# Minibinder substitutions against an Oncorhynchus interleukin-13 receptor-like protein

The target is interleukin-13 receptor subunit alpha-2-like isoform X3 from Oncorhynchus, possibly a single domain of it.

Target sequence: MQGELHDHYNDRRELVKNFQCSLYSSKAMNCSWLPANQASDLQLYYGYLGPSHIAACSEYQYRDGQRTGCHLRGSFLQYDVYFKVNGTLDGLSVQNNFLVLPRYHVKPPAPKVKITEEGRNLILSWDPPDIGAVHCWNFILKYNKCQESLGKEIQLEHVPGKVSYDQRCQYRVKLKAVYTKWCGEGGSDWSEEEIYGTEIRFSPKIPPRTLTALLNKSVRSGSSAIDHRSALQL

Starting minibinder: MSESADEVLREVAKIINENGGNTREAAKEALKLLQEFLGKNPKAEQEPPSKEDSDDSFSIAFILDSILEFLEWLLED

Predicted starting complex, target first:
């Protein structure tokens, strides 16, 4: 075998930069990269179940007419995935190779939070990510209330979350999922902001005469409510 | 010894991915690291000899064979 004696790979040749994958579903993974050079006929192959199960990418992603990613269908969480990127640079065949361990690149969609009121609390519920086991997930809740500029962060090990509710305040809530280091590495982005409640405000736009008319109208309906027992409690 | 195996596999991936796609040199370095790990790993010797030894040793050997097959595949044109 004379292959090494006639090797044409004296110089490194990059087809792609920043090859990376994100496992976003129990059934699929996205891989992406940047072009390093203007290669023709770029092809991606991958395998994870042995040599007889090598697959070619069938769902490429494109930017400016160049292949910059691949959508992979399958259950990858517990496997090591090998990649071969083939292409041609200046008439020469070039190959770039990568190894990804998807359990360390977990990136589910952000949770969607539902807010309900129960007694003196807001109950925050969401569907956990569909990747991995339930015990692999922690959650970070971030919220602001009223006009407070400094928010609060709370770590939660499971759904649902519970936050004390001040009915005078509007709450603005975000949540993200975090994949624990016991299972791998990763997490979601912050969710879209969810808003609950309204802030009590006074509008200075009501003219004093108009305010007087509104007060007079309400007095006619509450004559028996003017007791002098001084119920001062709110 | 799954945590130690995962740590080695993460280092193997780092070596392969950081060598600018030069898989031949990366595969040689990765293989050396895997062989050192398997040669020095006492996990199979700590298991009871009846069941865990054969299953764990066989599983480690399958992992090595699978990685070697993929490294050979990666090194082909």
């Amino acid at each position: 075998m004379q292959g090494e004696l006639h090797d044409h790979y004296n110089d490194r040749r990059e087809l792609v930069k920043n090859f990376q994958c994100s496992l976003y579903s129990s059934k699929a993974m996205n891989c992406s990269w940047l072009p390093a050079n203007q290669a023709s006929d770029l092809q991606l192959y991958y395998g994870y179940l042995g040599p007889s199960h090598i697959a070619a990418c069938s769902e490429y992603q494109y930017r400016d007419g160049q292949r910059t990613g691949c959508h992979l269908r399958g259950s990858f969480l517990q496997y090591d995935v090998y990649f071969k990127v083939n292409g041609t640079l200046d008439g020469l065949s070039v190959q770039n190779n990568f190894l990804v361990l998807p359990r360390y690149h977990v990136k589910p969609p952000a949770p969607k939070v539902k807010i309900t009121e129960e007694g003196r609390n807001l109950i925050l519920s969401w569907d956990p990510p569909d990747i991995g086991a339930v015990h692999c997930w922690n959650f970070i809740l971030k919220y602001n209330k009223c006009q407070e500029s400094l928010g609060k962060e709370i770590q939660l090990e499971h759904v649902p979350g519970k936050v004390s509710y001040d009915q005078r305040c509007q709450y603005r809530v975000k949540l993200k999922a975090v994949y624990t280091k016991w299972c791998g590495e990763g997490g979601s982005d912050w969710s879209e902001e969810e808003i609950y409640g309204t802030e009590i405000r006074f509008s200075p736009k009501i003219p004093p005469r108009t305010l007087t008319a509104l007060l007079n109208k309400s007095v006619r309906s509450g004559s028996s409510a003017i007791d002098h027992r001084s119920a001062l409690q709110l | 010894m799954s945590e130690s195996a995962d740590e080695v596999l993460r280092e193997v991936a780092k070596i392969i991915n950081e060598n600018g796609g030069n898989t031949r040199e990366a595969a040689k370095e990765a293989l050396k690291l895997l062989q050192e790990f398997l040669g020095k790993n006492p996990k199979a010797e700590q298991e009871p000899p009846s069941k865990e030894d054969s299953d764990d040793s066989f599983s480690i050997a399958f992992i090595l064979d699978s990685i070697l097959e993929f490294l050979e595949w990666l090194l082909e044109d």

All structures and binding outcomes here are computed, not measured.

## Helix 1 and the target's Phe98–Tyr104 stretch

The first mutant is I16Y. In the starting sequence, which is the working design for now, Ile16 of helix 1 rests against the target's Phe98 and Leu99. The binder bearing I16Y is predicted to underperform the working design. Tyr16 keeps those neighbors and reaches the target's Asn97, but the binder shifts. Its Asn22 gains a hydrogen bond to the target's Asn97 and its Phe70 meets the target's Leu49, while Glu69 and Trp73 of helix 4 lose contact with the target's Pro51, Ile54 and Lys84. The larger ring probably fits only at the expense of packing elsewhere.

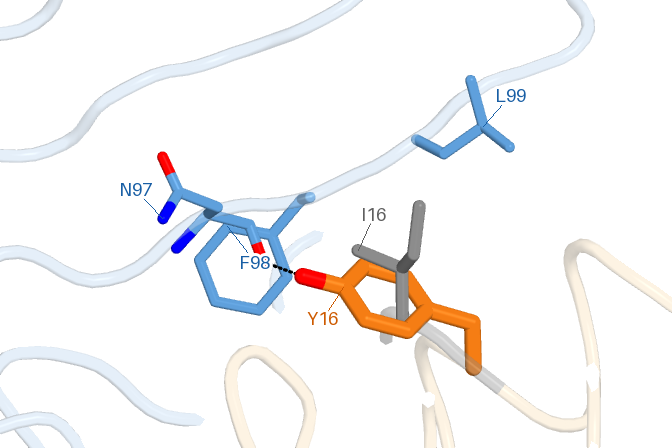
I16Y beside the target's Asn97, Phe98 and Leu99, with the old side chain gray, the new one orange and target residues blue. Each close-up shows one of several predicted models, with close polar atoms joined by dashes; the discussion ignores those that don't recur across predictions.

Next is D6F+F70L. The binder's Asp6 forms a salt bridge with the target's Arg103 and a hydrogen bond to its Tyr104, while Phe70 of helix 4 lies against the target's Tyr82. The variant's predicted affinity for the target decreases. In a shifted pose, Phe6 leans on Tyr104 without the polar bonds, and Leu70 only grazes the target's Tyr82 and Leu99. Thinner packing at position 70 is a plausible cause, though either substitution could be responsible.

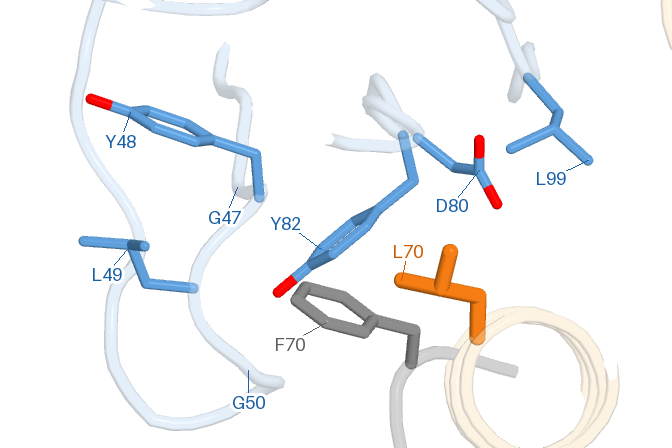
F70L with the target's Leu49, Asp80, Tyr82, Leu99 and nearby residues.

L9Y+I16L alters two positions in helix 1. The binder's Leu9 brushes the target's Asp80, Leu99, Leu101 and Arg103, and Ile16 sits on the target's Phe98 and Leu99. It seems from the prediction that this pair, placed in the working design, is highly unfavorable to binding. No reliable bound arrangement emerges, so there are no new contacts to read. Tyrosine may be too large for position 9, but its effect cannot be separated from that of Leu16.

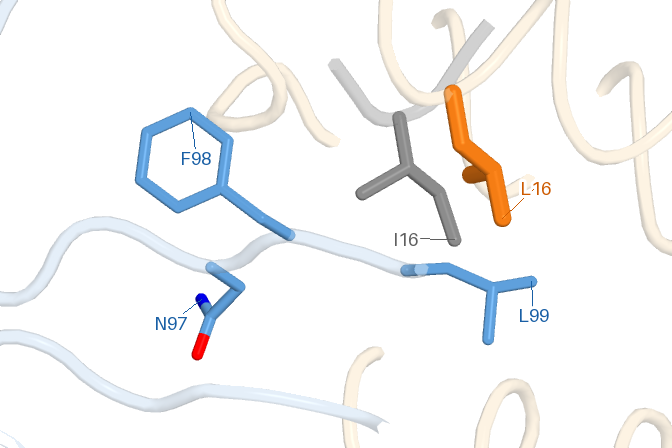
I16L near the target's Asn97, Phe98 and Leu99.

D6M changes only the aspartate that bonds to the target's Arg103 and Tyr104. This variant is predicted to be affinity-preserving. The pose shifts, and Met6 lies against Tyr104 with neither the salt bridge nor the hydrogen bond. Those bonds therefore look replaceable, perhaps because nonpolar contact with the ring compensates. The working design keeps Asp6.

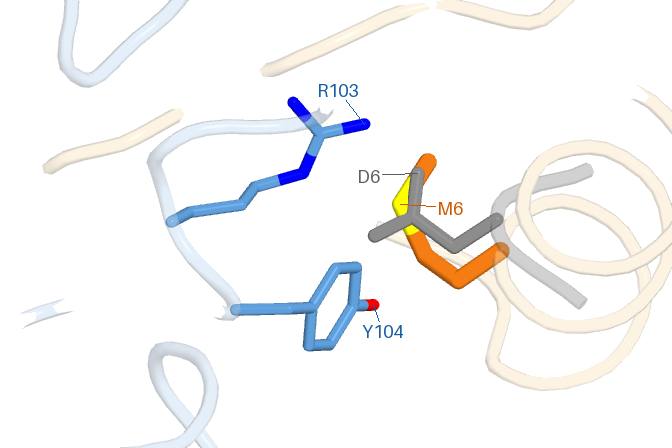
D6M beside the target's Arg103 and Tyr104.

In R10N+D77N, the binder's Arg10 starts out against the target's Tyr104 and in a salt bridge with its Glu185. Asp77, at the binder's C-terminus, lightly touches the target's Lys84, Asn86 and Gln95. Against the target, the variant is predicted to perform worse than the working design. The binder's Asn10 still meets Tyr104 but loses the salt bridge, and Asn77 makes a backbone hydrogen bond with the target's Tyr9. As the pose moves, the binder's Asp6 loses its hydrogen bond to Tyr104, and its Ile16 and Glu69 leave the target's Phe98 and Pro51, respectively. Arginine's reach and charge may help hold helix 1 in place, though R10N is not tested alone.

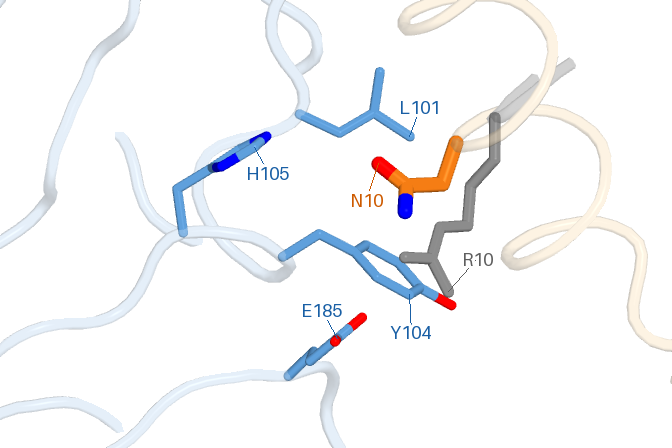
R10N with the target's Leu101, Tyr104, His105 and Glu185.

## Helix 4 and the target surface around Leu49 and Tyr82

E69L+E76S removes two negative charges from helix 4. Glu69 lies against the target's Pro51, and Glu76 has no lasting contact with the target. The binder bearing this pair is predicted to perform like the working design. Leu69 takes over the contact with Pro51, and Ser76 stays unengaged. A proline ring offers mostly nonpolar surface, which the carbons of either glutamate or leucine can presumably cover. Neither substitution is carried forward.

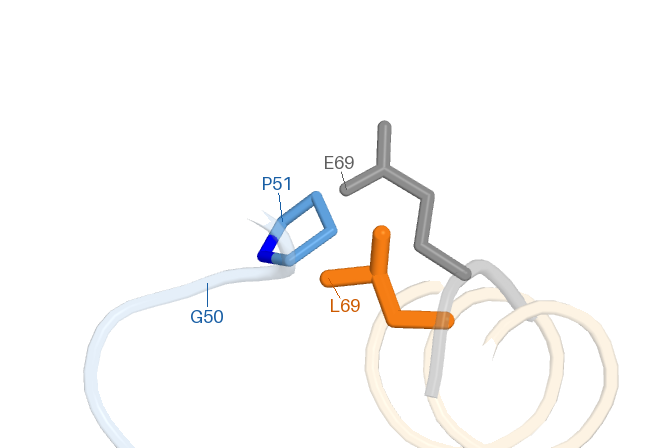
E69L beside the target's Gly50 and Pro51.

The next mutant is N17S+F70I. The binder's Asn17 touches the target's Phe98 and hydrogen-bonds to the backbone of its Leu99, while Phe70 rests on the target's Tyr82. The variant's computed affinity falls. Ser17 retains the interactions of the asparagine, and Ile70 contacts the target's Tyr82 and Leu99, so lost contacts do not explain the result. As with F70L, a smaller aliphatic side chain may fill position 70 less well than a ring, but both come paired with another substitution.

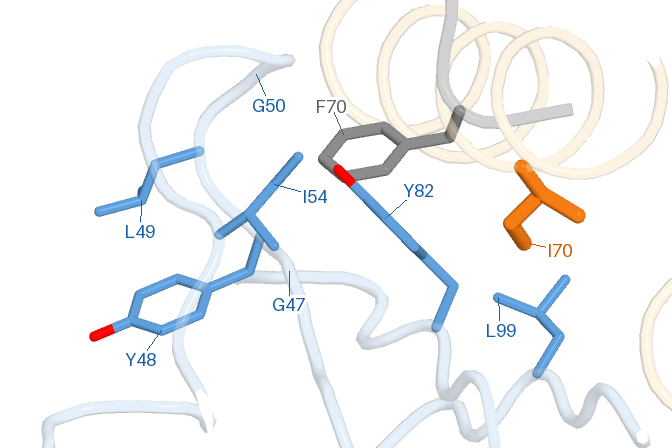
F70I with the target's Leu49, Ile54, Tyr82, Leu99 and nearby residues.

F70W+D77Q again replaces the phenylalanine on the target's Tyr82, together with the terminal aspartate that skims its Lys84, Asn86 and Gln95. In the prediction, the pair appears favorable to binding, and it becomes the working design. Trp70 spans the target's Tyr82, Phe98 and Leu99, while Gln77 makes no persistent contact. The pose shifts, taking the binder's Ile16 off the target's Leu99 and its Trp73 off the target's Ile54. The broad indole ring probably covers this hydrophobic patch more fully, which would fit the poorer results with leucine and isoleucine. A contribution from D77Q remains possible.

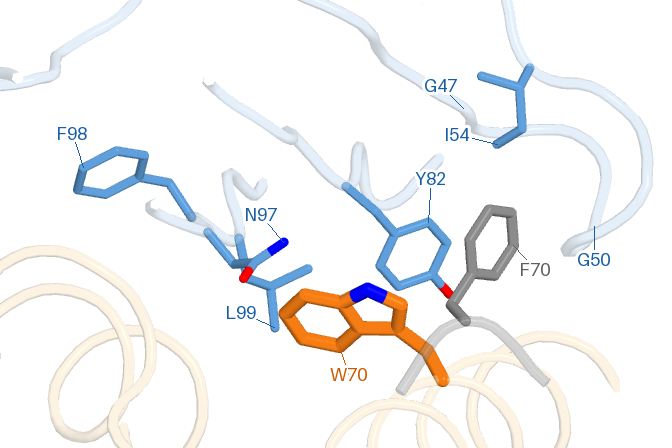
F70W among the target's Ile54, Tyr82, Asn97, Phe98 and Leu99.

W73M follows. The binder's Trp73 began in contact with the target's Tyr45, Ile54, Tyr82, Phe83 and Lys84, but in the present working design it only grazes the target's Lys84, Gln95 and Asn97. The variant is predicted to be affinity-enhancing and is carried forward. Met73 has no steady partner on the target. The binder's Gly21 also loses a backbone hydrogen bond with the target's Asn97, and its Ile67 leaves the target's Tyr82, so the contacts do not account for the gain. One possibility is that, with tryptophan at position 70, a second bulky ring one turn away is a hindrance.

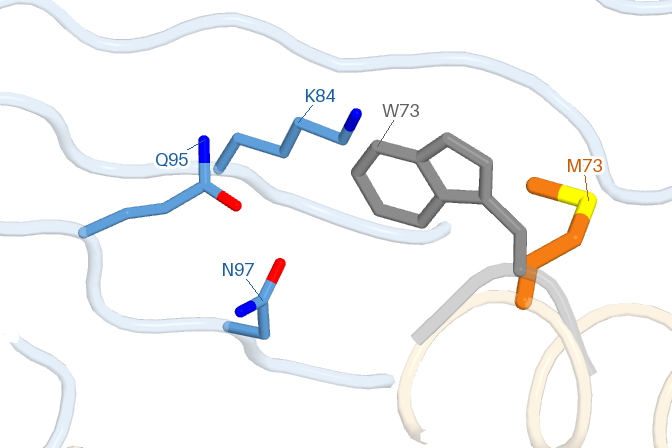
W73M near the target's Lys84, Gln95 and Asn97.

S54E+I67Y combines a loop position with one in helix 4. The binder's Ser54 makes no regular target contact, and its Ile67 sits against the target's Leu49 and Leu99. The variant is predicted to do better against the target than the working design, and replaces it. Tyr67 keeps the leucine contacts and extends to the target's Asp80, forming a hydrogen bond. The binder's Ser66 now meets the target's Leu49 and hydrogen-bonds to the backbone of its Gly50, while Glu54 stays out of the interface. Tyrosine is the likelier contributor, since its ring suits the leucines and its hydroxyl suits the carboxylate, although the substitutions are not tested separately.

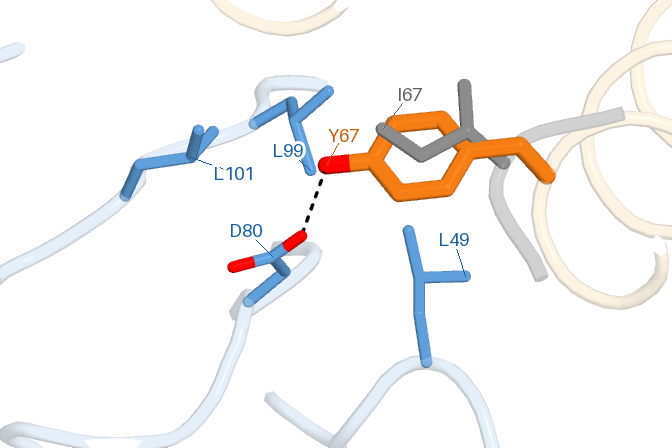
I67Y with the target's Leu49, Asp80, Leu99 and Leu101.

## The Arg103 site, helix 4 and the binder's loop

The next mutant is D6K+L75Y. In the working design, Asp6 pairs with the target's Arg103 and both hydrogen-bonds to and rests against its Tyr104. The binder's Leu75 has no stable target contact. The binder bearing this pair is predicted to underperform the working design by a wide margin, and the complex cannot be modelled with confidence. Lysine would bring a positive charge close to Arg103, and repulsion could explain why this mutant fails where neutral methionine was tolerated. Tyr75 might also disturb the binder itself.

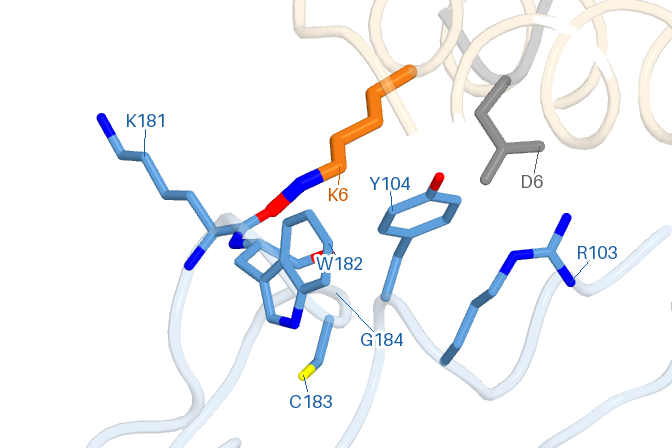
D6K near the target's Arg103, Tyr104 and the Lys181–Gly184 segment.

D6F+Y67F replaces the same aspartate at the target's Arg103 and Tyr104, along with the tyrosine that touches the target's Leu49 and Leu99 and bonds to its Asp80. Predicted affinity decreases sharply, again without a trustworthy pose. Phenylalanine cannot make the polar bonds of either original residue, so the pair may weaken separate anchors at once. Phe6 also appeared in an earlier weaker mutant, so the loss cannot be assigned to the missing hydroxyl alone.

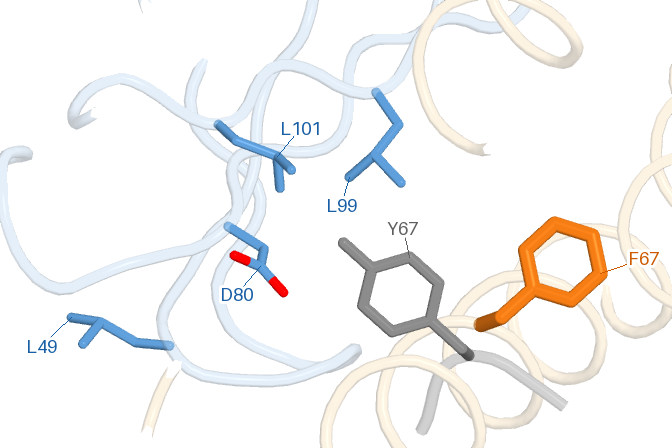
Y67F with the target's Leu49, Asp80, Leu99 and Leu101.

K51Q changes a lysine in the binder's loop that has no sustained contact with the target. The substitution seems inconsequential for predicted binding and is not retained. Gln51 is equally uninvolved, suggesting that the charge here matters little.

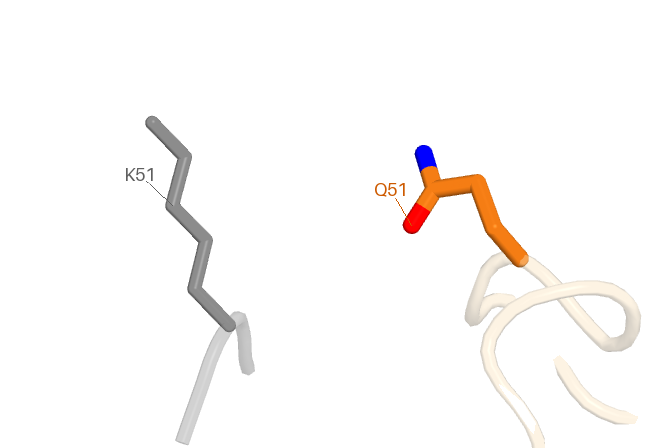
K51Q, with the old binder laid onto the new pose and no target residue close enough to draw.

L75V shortens a helix 4 side chain that likewise has no regular target partner. The variant is computed to preserve affinity, and the working design keeps Leu75. Val75 also stays clear of the target, which probably explains why the smaller hydrophobic residue is tolerated.

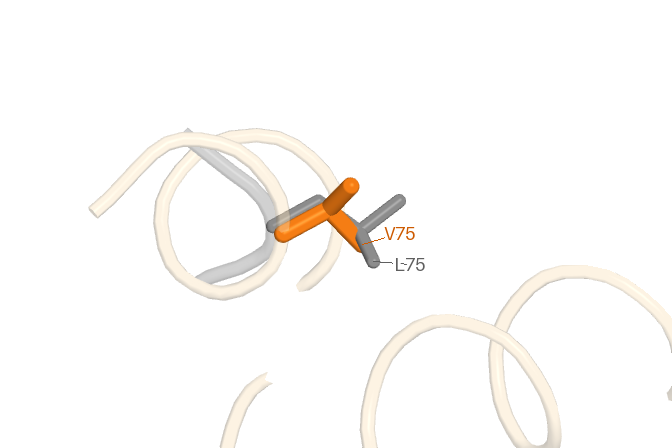
L75V, with no target residue close enough to draw.

D6Q+D53E changes the binder's Asp6, at the target's Arg103 and Tyr104, and its Asp53, a loop residue without steady target contact. The variant is predicted to perform on par with the working design and is not adopted. Gln6 hydrogen-bonds to Arg103 and Tyr104, while Glu53 remains unengaged. A neutral amide can apparently stand in for the carboxylate, in agreement with D6M that the salt bridge is optional.

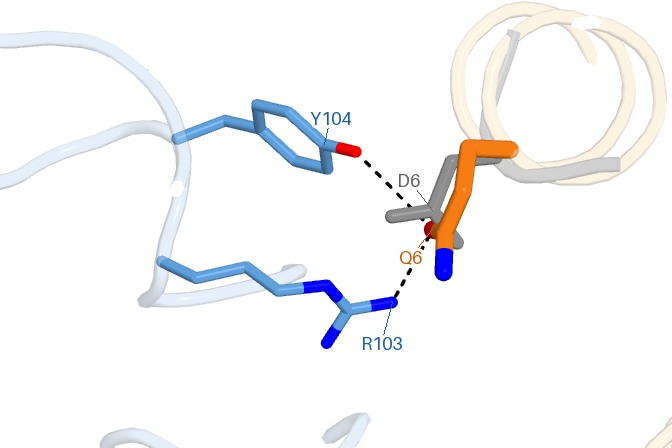
D6Q beside the target's Arg103 and Tyr104.

## The resulting design and what the predictions favor

The best design overall carries S54E+I67Y+F70W+W73M+D77Q. It is predicted to bind far better than the starting minibinder, with a confidently modelled interface.

Final sequence: MSESADEVLREVAKIINENGGNTREAAKEALKLLQEFLGKNPKAEQEPPSKEDEDDSFSIAFILDSYLEWLEMLLEQ

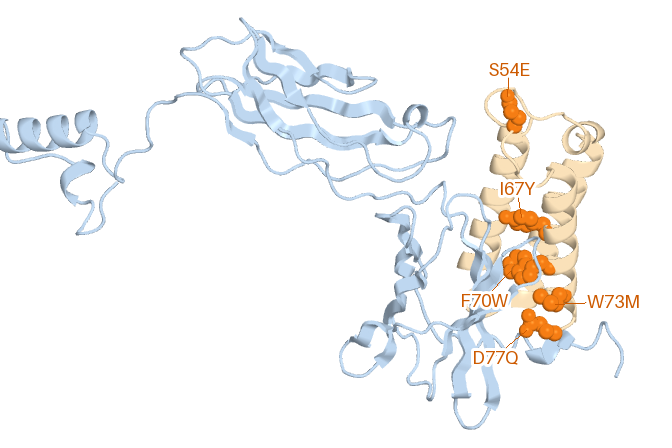
The whole final complex, with the target pale blue, the binder pale orange and side chains that differ from the start shown as orange spheres.

The predictions favor large aromatic side chains where helix 4 meets the target's hydrophobic surface. In the final model, the binder's Trp70 covers the target's Leu49, Tyr82 and Leu99, and its Tyr67 combines leucine packing with a hydrogen bond to the target's Asp80. Around them, the binder's Phe58, Phe62 and Ser66 engage the target's Leu49–Pro51 loop, and its Thr23 and Leu74 rest on the target's Asn97. With Trp70 present, methionine is preferred to tryptophan at position 73.

Along helix 1, the predictions favor keeping Ala13 and Ile16 as compact nonpolar partners for the target's Leu99 and Phe98, Asn17 for its bond to the Leu99 backbone, and Arg10 for the target's Tyr104 and Glu185. Binder position 6 accepts aspartate, glutamine or methionine, and positions 51, 53, 69, 75 and 76 tolerate the modest changes seen in the affinity-preserving mutants.

The clearest substitution to avoid is tyrosine at binder position 16. The predictions also argue against lysine or phenylalanine at 6, tyrosine at 9 or 75, asparagine at 10, phenylalanine at 67, and leucine or isoleucine at 70, though each of these is seen only alongside a second substitution.